# Side-chain swaps in a nanobody against tRNA-specific adenosine deaminase

The target is tRNA-specific adenosine deaminase from Pirellulaceae.

Target sequence: MNQRVTSGTLNRWMQSAIDECQRGITGGQSPFAAAIYDRDGNQLSLAHNIVRQTSKPSHHAEVMAIDMACSKLKRKTLPDDAWLVSTGEPCPMCAATAANAGIRNIAFGASRHVIVSAGFQTLGLGCEAFFQACNVSAKIVGDIEADQCGRLLMDNAKE

Starting nanobody, numbered sequentially along the chain: QVQLQESGGGLVQAGGSLRLSCAASGRNVSEAFNGWFRQAPGKEREFVATVNRNGSRIVYADFVKGRFTLSRDNAKNMVYLQMNSLKPEDTAVYYCGAYESRDSKTKKPGYMYWGQGTQVTVSS

Here is the predicted structure of the unmutated complex.
């Protein structure tokens, strides 16, 4: 199958993550969500941040979505044409998890600057810079539904 | 109704300085996230700097940190961007933005306000 993922497709996939983010917020969790898609557009996983629920600092939405997708497929890696779609720019922990899982396509909504501006901690290294420092070639697309993703953070800011 | 009006743009030689001002009316600047954004011809609008509602967090884009300083004067209801060491690649229309967060208590939706923009042109 020779399919190019369009910006329209990324917008639809991000809207699904935005809805999950709102569900997480309603459940008292931090305003972050992520999903994994295969090259055919099937959603392999959809998750929100559960750090508060589990008291485990690694339980970011991206890590949960990656682990769920790998678990569903019964594989420790995903196909290299799979997509990680996250409402916020992945931090270095989440980017490393994606790289280890074989993910080479990442879309995100709100940049790390918006995340910090809303009062959420990040490690200060951007997702693209992380992959470059690791010499891992990846397609990284930011600002997908950035206005909506930014509003999720700003409406739930820590102040 | 909130209105934002930018001023202070103009033509300046590389290495020069400009101070952009954003006058807000209709709401106090301290009730919103305030920010500066810029857009060069043919490019997407990009983040420059923001400040949160209580002023405790000021965040800059990587390419402008150290050269630009965001400040806010709540008494005058003004937001500023001091731009030093300007480069030709800083040439853009600069926009002041304000985001009023969703208020779940009143069910008021979040709203983003934009000014009309002010042109900054940096000649080499």
């Amino acid at each position: 199958m020779n399919q190019r993922v369009t910006s329209g497709t990324l917008n639809r996939w991000m809207q699904s993550a935005i809805d999950e983010c709102q569900r997480g917020i309603t459940g008292g969790q931090s305003p972050f969500a992520a999903a994994i898609y295969d090259r055919d557009g099937n959603q392999l996983s959809l998750a929100h941040n559960i750090v508060r629920q589990t008291s485990k600092p690694s339980h970011h939405a991206e890590v949960m979505a990656i682990d769920m997708a790998c678990s569903k497929l019964k594989r420790k890696t995903l196909p290299d044409d799979a997509w990680l779609v996250s409402t916020g720019e992945p931090c270095p922990m989440c980017a490393a998890t994606a790289a280890n899982a074989g993910i080479r396509n990442i879309a995100f909504g709100a940049s790390r600057h918006v995340i910090v501006s809303a009062g959420f901690q990040t490690l200060g290294l951007g997702c693209e810079a992380f992959f470059q420092a690791c010499n891992v070639s990846a397609k990284i697309v930011g600002d997908i539904e950035a206005d909506q993703c930014g509003r999720l953070l700003m409406d739930n800011a820590k102040e | 109704q909130v209105q934002l009006q930018e001023s202070g743009g103009g033509l300046v030689q590389a290495g020069g300085s400009l101070r952009l001002s954003c006058a807000a009316s209709g709401r106090n600047v301290s009730e919103a996230f305030n920010g500066w954004f810029r857009q060069a011809p043919g490019k997407e609008r990009e983040f420059v700097a923001t400040v949160n509602r209580n002023g405790s967090r000021i965040v800059y884009a990587d390419f402008v940190k150290g050269r630009f300083t965001l400040s806010r004067d709540n008494a005058k209801n003004m937001v500023y961007l001091q731009m030093n060491s300007l480069k030709p690649e800083d040439t853009a229309v600069y926009y002041c933005g304000a985001y009023e967060s969703r208020d779940s208590k009143t069910k008021k939706p979040g709203y983003m306000y934009w000014g009309q923009g002010t042109q900054v042109t940096v000649s080499s």

All structures here are computed models, and all binding outcomes are predictions drawn from them rather than measurements.

## Contacts across the three CDR loops

In which direction does swapping Asn52 to Val push predicted binding?

Result: Sharply downward. In the parent, the best design so far, this CDR2 residue only grazes target Ser117 and Glu159, yet the variant has no reliable bound pose. Such light contacts do not explain the loss.

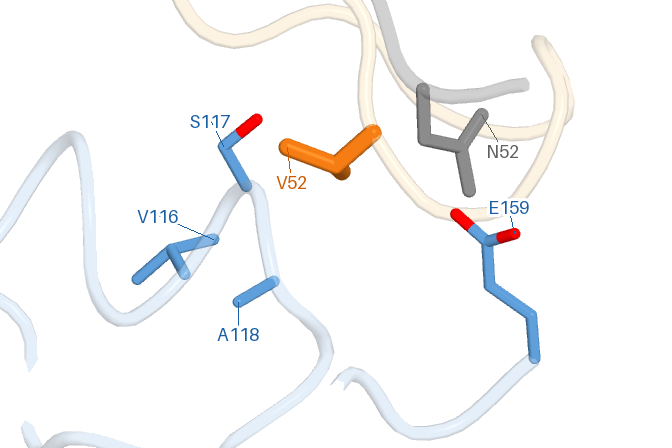
Asn52 to Val, overlaid on the parent's pose, with the old side chain gray, the new one orange and target Val116, Ser117, Ala118 and Glu159 blue. These views use one predicted model apiece and draw its polar contacts as dashes; the text follows the consensus of the predictions, so the two can differ.

Is Phe33 to Asp likely to strengthen binding?

Result: No, it is predicted to weaken it greatly. The CDR1 ring rests against target Met154 and Ala157, and the variant cannot be placed confidently. A small, charged side chain probably suits this nonpolar patch poorly.

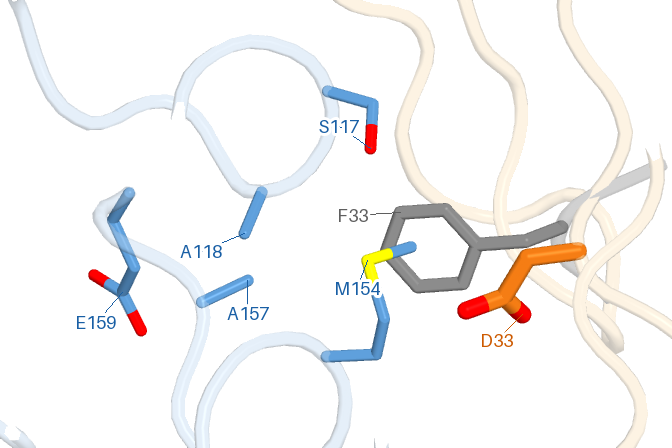
Phe33 to Asp, with target Met154 and Ala157.

Does the nanobody bind better in the model with Arg102 to Lys?

Result: Yes, better, and this variant becomes the parent. Either CDR3 residue lies against target Asp155 and hydrogen-bonds to it through the binder's backbone, so the contacts leave the gain unexplained.

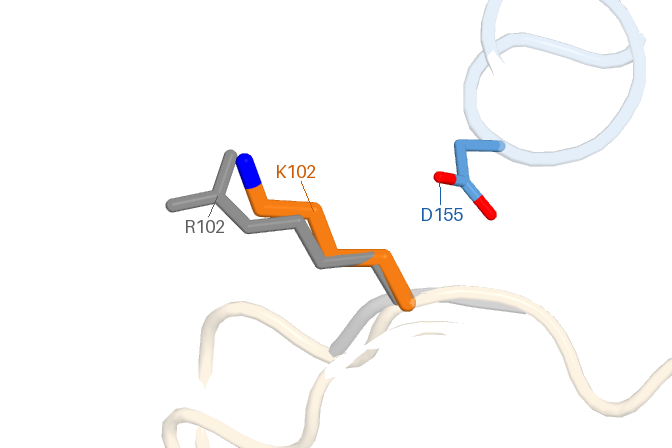
Arg102 to Lys, with target Asp155.

Is the nanobody predicted to bind worse than the parent after Phe33 to Thr?

Result: Yes, worse. Threonine keeps the contact with target Met154 but loses Ala157, suggesting that it is too small to span both.

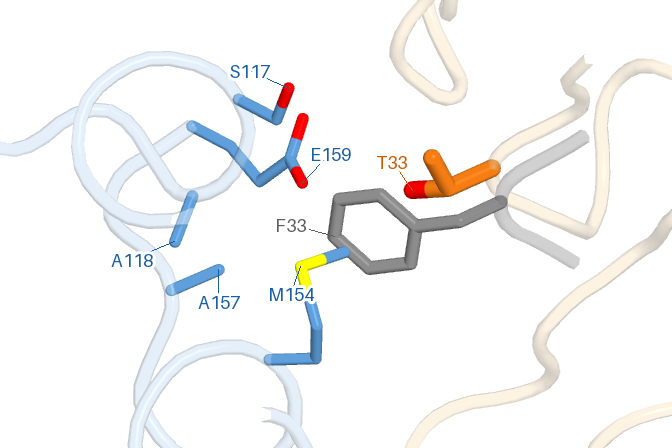
Phe33 to Thr, with target Met154 and Ala157.

Would Asn52 to Arg be expected to mature affinity?

Result: No, predicted affinity erodes severely. Asparagine's light touch on target Ser117 and Glu159 gives way to an uncertain pose. Offering a positive charge to the nearby glutamate is apparently not enough.

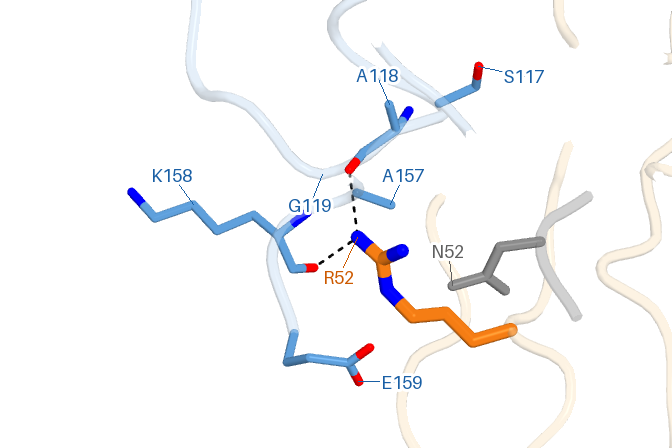
Asn52 to Arg, with target Ser117, Lys158 and Glu159.

Which way does Ser101 to Gly move computed binding?

Result: Downward. This CDR3 serine hydrogen-bonds to the backbone of target Met154, whereas glycine only brushes target Asp155. Binder Arg53 also loses its packing against target Glu159. Removing the side chain may both cost a contact and loosen the loop.

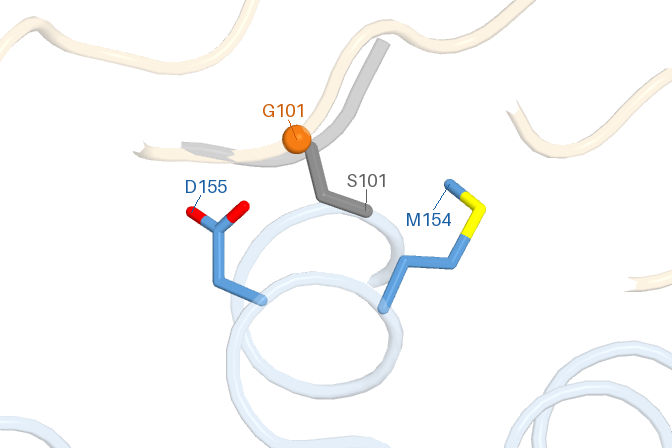
Ser101 to Gly, with target Met154 and Asp155.

## CDR2 and its neighbours

Is Val59 to Ala likely to tighten binding?

Result: No, binding is predicted to be far weaker. In CDR2, Val59 sits against target His113, Val116 and Ser117, and the variant finds no dependable pose. Alanine is probably too short to cover this helical surface.

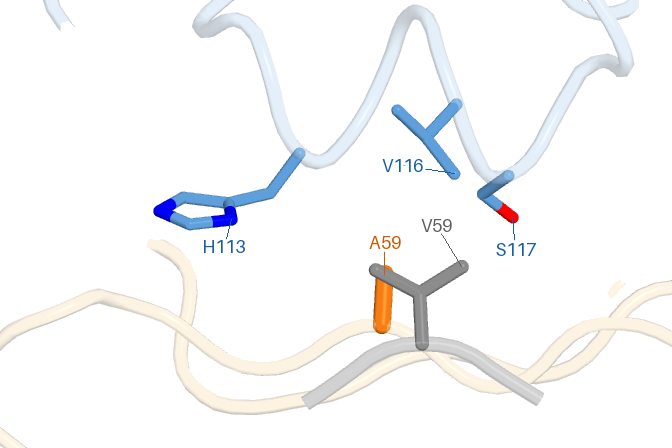
Val59 to Ala, with target His113, Val116 and Ser117.

Does modelled binding improve with Asn52 to His plus Val59 to Ala?

Result: No, it is far worse, and the pose is uncertain. Both original residues lie by target Ser117. Since the alanine swap is very damaging alone, the histidine's effect cannot be read.

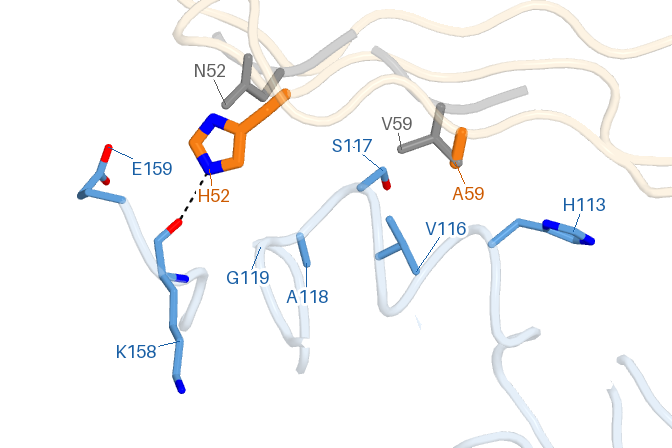
Asn52 to His and Val59 to Ala, with target His113, Val116, Ser117 and Glu159.

Is predicted binding worse than the parent's after Asn54 to Ser and Ser101 to Thr?

Result: No, it is better, and both swaps carry forward. Position 54 in CDR2 skims target Glu159 either way. Threonine trades serine's hydrogen bond for packing against target Met154 and Asp155. Its extra methyl group may help, but neither swap is tested alone.

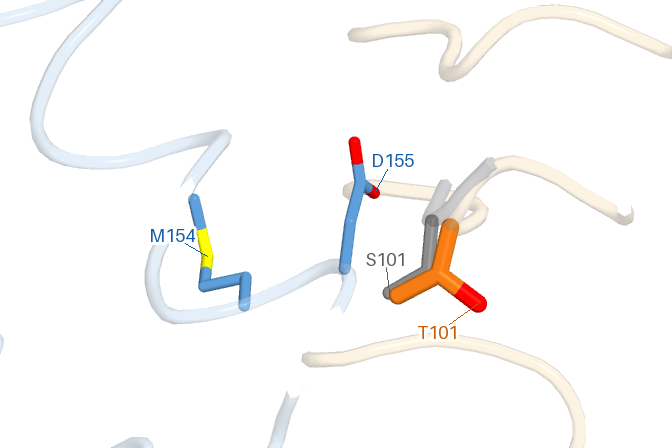
Ser101 to Thr, with target Met154 and Asp155.

Would Phe33 to Ile, Arg53 to His and Lys102 to Gln count as affinity-maturing?

Result: No, computed affinity drops steeply, with no trustworthy pose. The swaps put at risk the ring's packing on target Met154 and Ala157, the CDR2 arginine's salt bridge to target Glu159, and the lysine's contact with target Asp155. Losing positive charge beside two acids may contribute.

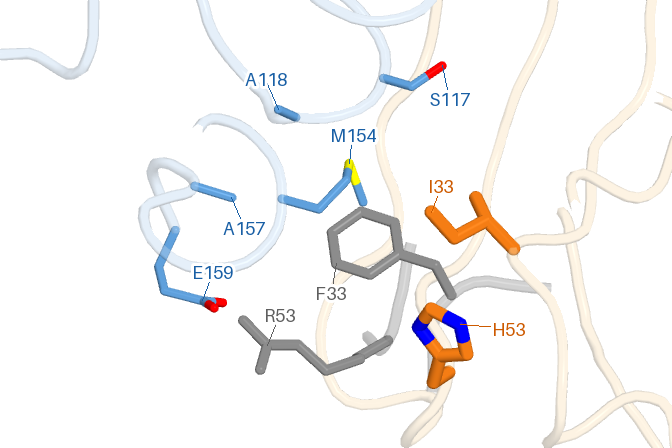
Phe33 to Ile and Arg53 to His, with target Met154, Ala157 and Glu159.

In which direction do Asn52 to Asp and Ser54 to Glu push predicted binding?

Result: Far downward. In the current parent, Asn52 packs against and hydrogen-bonds to target Glu159, with Ser54 close by. The variant has no reliable pose, plausibly because two new negative charges repel that glutamate.

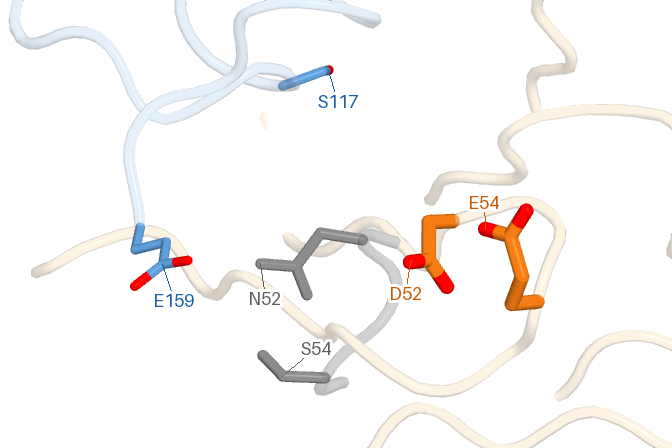
Asn52 to Asp and Ser54 to Glu, with target Ser117 and Glu159.

Are Arg53 to Lys and Tyr99 to Leu likely to strengthen binding?

Result: No, the prediction is much weaker binding and an unsettled pose. Tyr99 in CDR3 lies against target Arg151, Met154 and Asp155, hydrogen-bonding to the last. Leucine's side chain cannot make that bond, and lysine may pair differently with target Glu159. Either could matter.

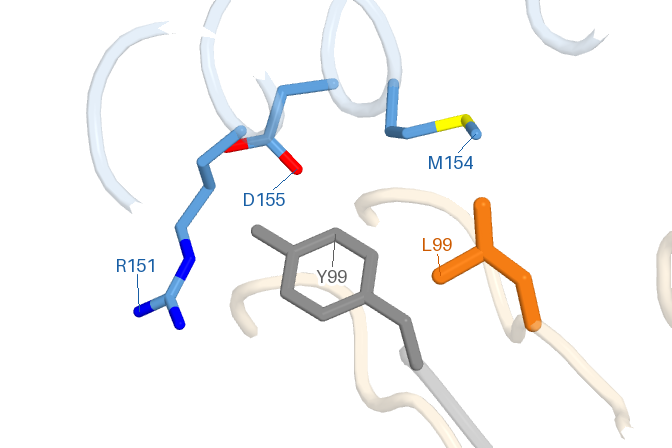
Tyr99 to Leu, with target Arg151, Met154 and Asp155.

Does the modelled nanobody bind better with Asn52 to Phe, Arg57 to Lys and Gly110 to Leu?

Result: No, far worse, and the pose shifts. Phe52 touches target Ala118 and Ala157 through Glu159 but lacks asparagine's hydrogen bond. Lys57 in CDR2 keeps the bond to target Lys158's backbone while losing Ser117 and Gly119. Leu110 in CDR3 settles against target Arg151.

Elsewhere, binder Phe47 and Ser56 gain contacts, but Val59 leaves target Ser117, and framework Asp62 loses its salt bridge to target Arg112 and hydrogen bond to His113. The new packing apparently cannot repay these losses.

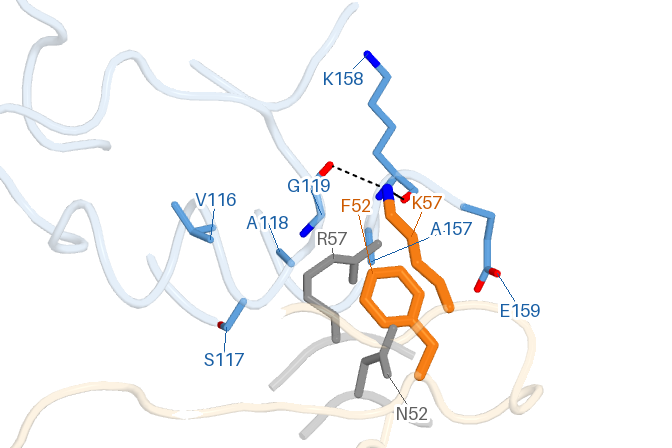
Asn52 to Phe and Arg57 to Lys, with target Ser117, Gly119, Lys158 and Glu159.

## CDR3 and the surface around target Met154 and Asp155

Is the nanobody predicted to bind worse after Ser104 to Lys, Tyr111 to Ala and Met112 to Trp?

Result: No, better, and all three swaps join the parent. None of the old CDR3 residues contacts the target steadily, and of the new ones only Trp112 grazes it, at target Met154. Binder Gly110 gains a backbone hydrogen bond to target Asp155. Meanwhile, binder Arg57 and Val59 stop packing on target Ser117, and Asp62 loses its bond to target His113. The benefit may come indirectly, through loop shape.

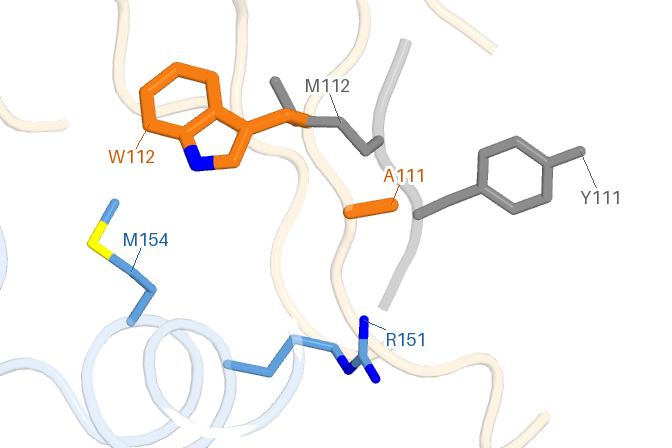
Met112 to Trp and Tyr111 to Ala, with target Arg151 and Met154.

Would Ser54 to His, Tyr99 to Asn and Thr101 to Val mature affinity?

Result: No, expected affinity erodes badly, and no convincing pose emerges. Ser54 and Thr101 touch the target only lightly in this parent, so losing tyrosine's hold on target Met154 and Asp155 is a plausible, unproven cause.

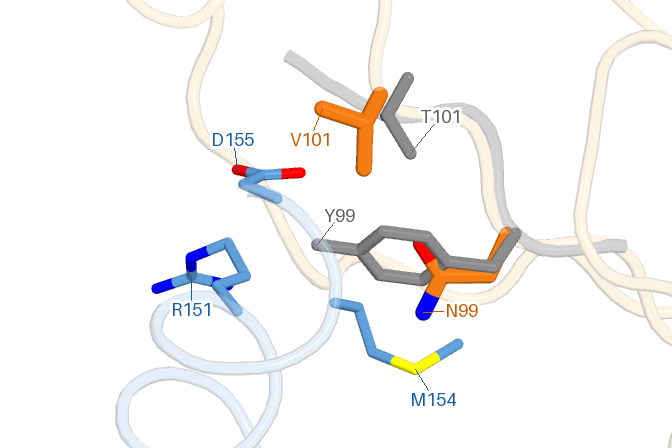
Tyr99 to Asn and Thr101 to Val, overlaid on the parent's pose, with target Arg151, Met154 and Asp155.

Which way do Phe33 to Pro, Asn52 to Met and Gly110 to Arg move predicted binding?

Result: Steeply downward, leaving the pose in doubt. The variant gives up the ring on target Met154 and Ala157 and the amide bonded to target Glu159. Arginine might also disturb the backbone that reaches target Asp155.

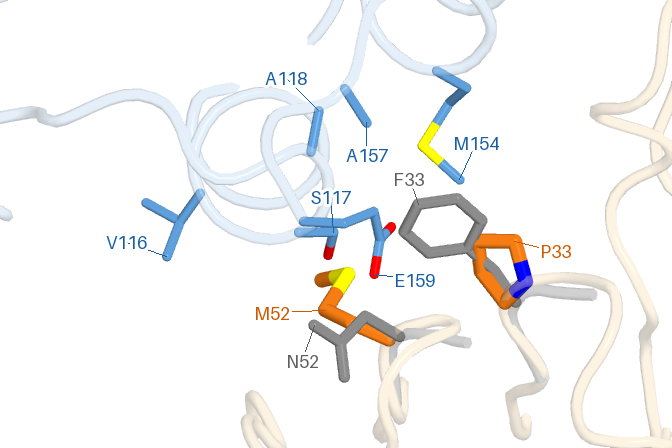
Asn52 to Met and Phe33 to Pro, overlaid on the parent's pose, with target Met154, Ala157 and Glu159.

Is computed binding better with Ser54 to Gly, Lys102 to Gly and Pro109 to His?

Result: No, about the same, so the parent stays. Gly54 still skims target Glu159. Gly102 loses its packing on target Asp155 but keeps the backbone hydrogen bond, which needs no side chain. His109 leans on target Arg151, which proline only brushes, so small gains and losses may cancel.

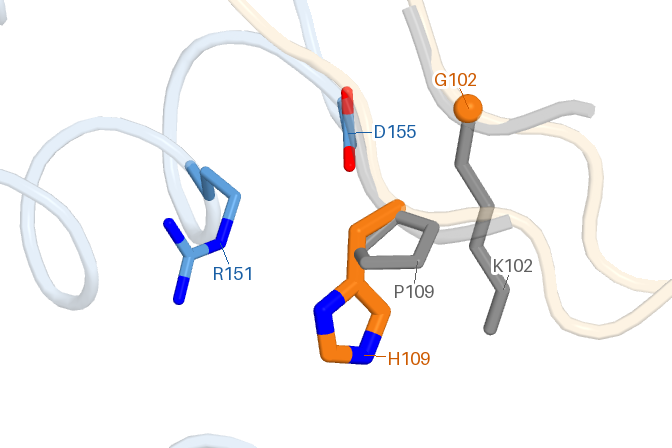
Pro109 to His and Lys102 to Gly, with target Arg151 and Asp155.

Does Tyr99 to Met make a worse binder than the parent?

Result: Yes, far worse in the prediction, with no reliable pose. Methionine is hydrophobic but lacks the ring and hydroxyl, suggesting that grease alone cannot replace tyrosine against target Met154 and Asp155.

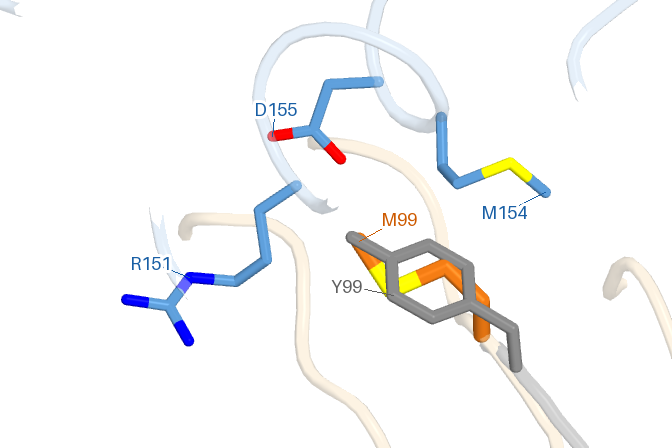
Tyr99 to Met, with target Arg151, Met154 and Asp155.

## The whole interface

The best design carries Asn54 to Ser, Ser101 to Thr, Arg102 to Lys, Ser104 to Lys, Tyr111 to Ala and Met112 to Trp. It is predicted to bind far better than the starting nanobody, through a confidently modelled interface.

Final sequence: QVQLQESGGGLVQAGGSLRLSCAASGRNVSEAFNGWFRQAPGKEREFVATVNRSGSRIVYADFVKGRFTLSRDNAKNMVYLQMNSLKPEDTAVYYCGAYETKDKKTKKPGAWYWGQGTQVTVSS

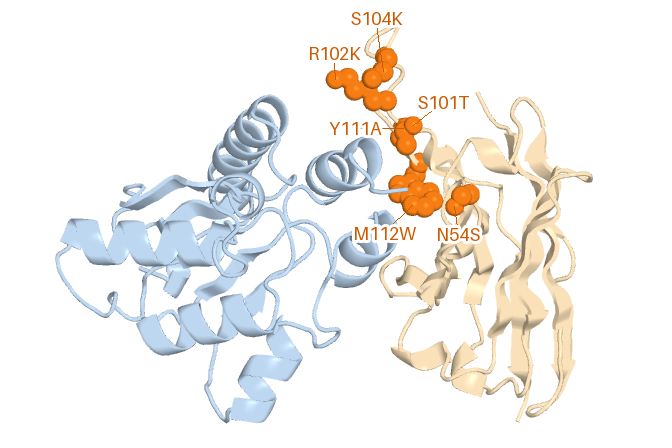
The final complex, with the target pale blue, the binder pale orange and side chains that differ from the start as orange spheres.

The predictions favor aromatic residues around target Met154: binder Phe33 reaching to target Ala157, and Tyr99 hydrogen-bonding to target Asp155. That aspartate also takes backbone bonds from binder Lys102 and Gly110. Beside target Glu159, they favor the binder's neutral amide Asn52 and positive Arg53. Binder Val59 supplies packing on target Val116, Arg57 bonds to the target's backbone, and Asp62 pairs with target Arg112, although Arg53 and Arg57 are only swapped in combinations and Asp62 never is.

The room for predicted improvement lies mostly in CDR3, around these anchors. The swaps to avoid are those that remove the rings at 33 or 99, replace Asn52, shrink Val59, strip the side chain from 101, or bring acids close to target Glu159.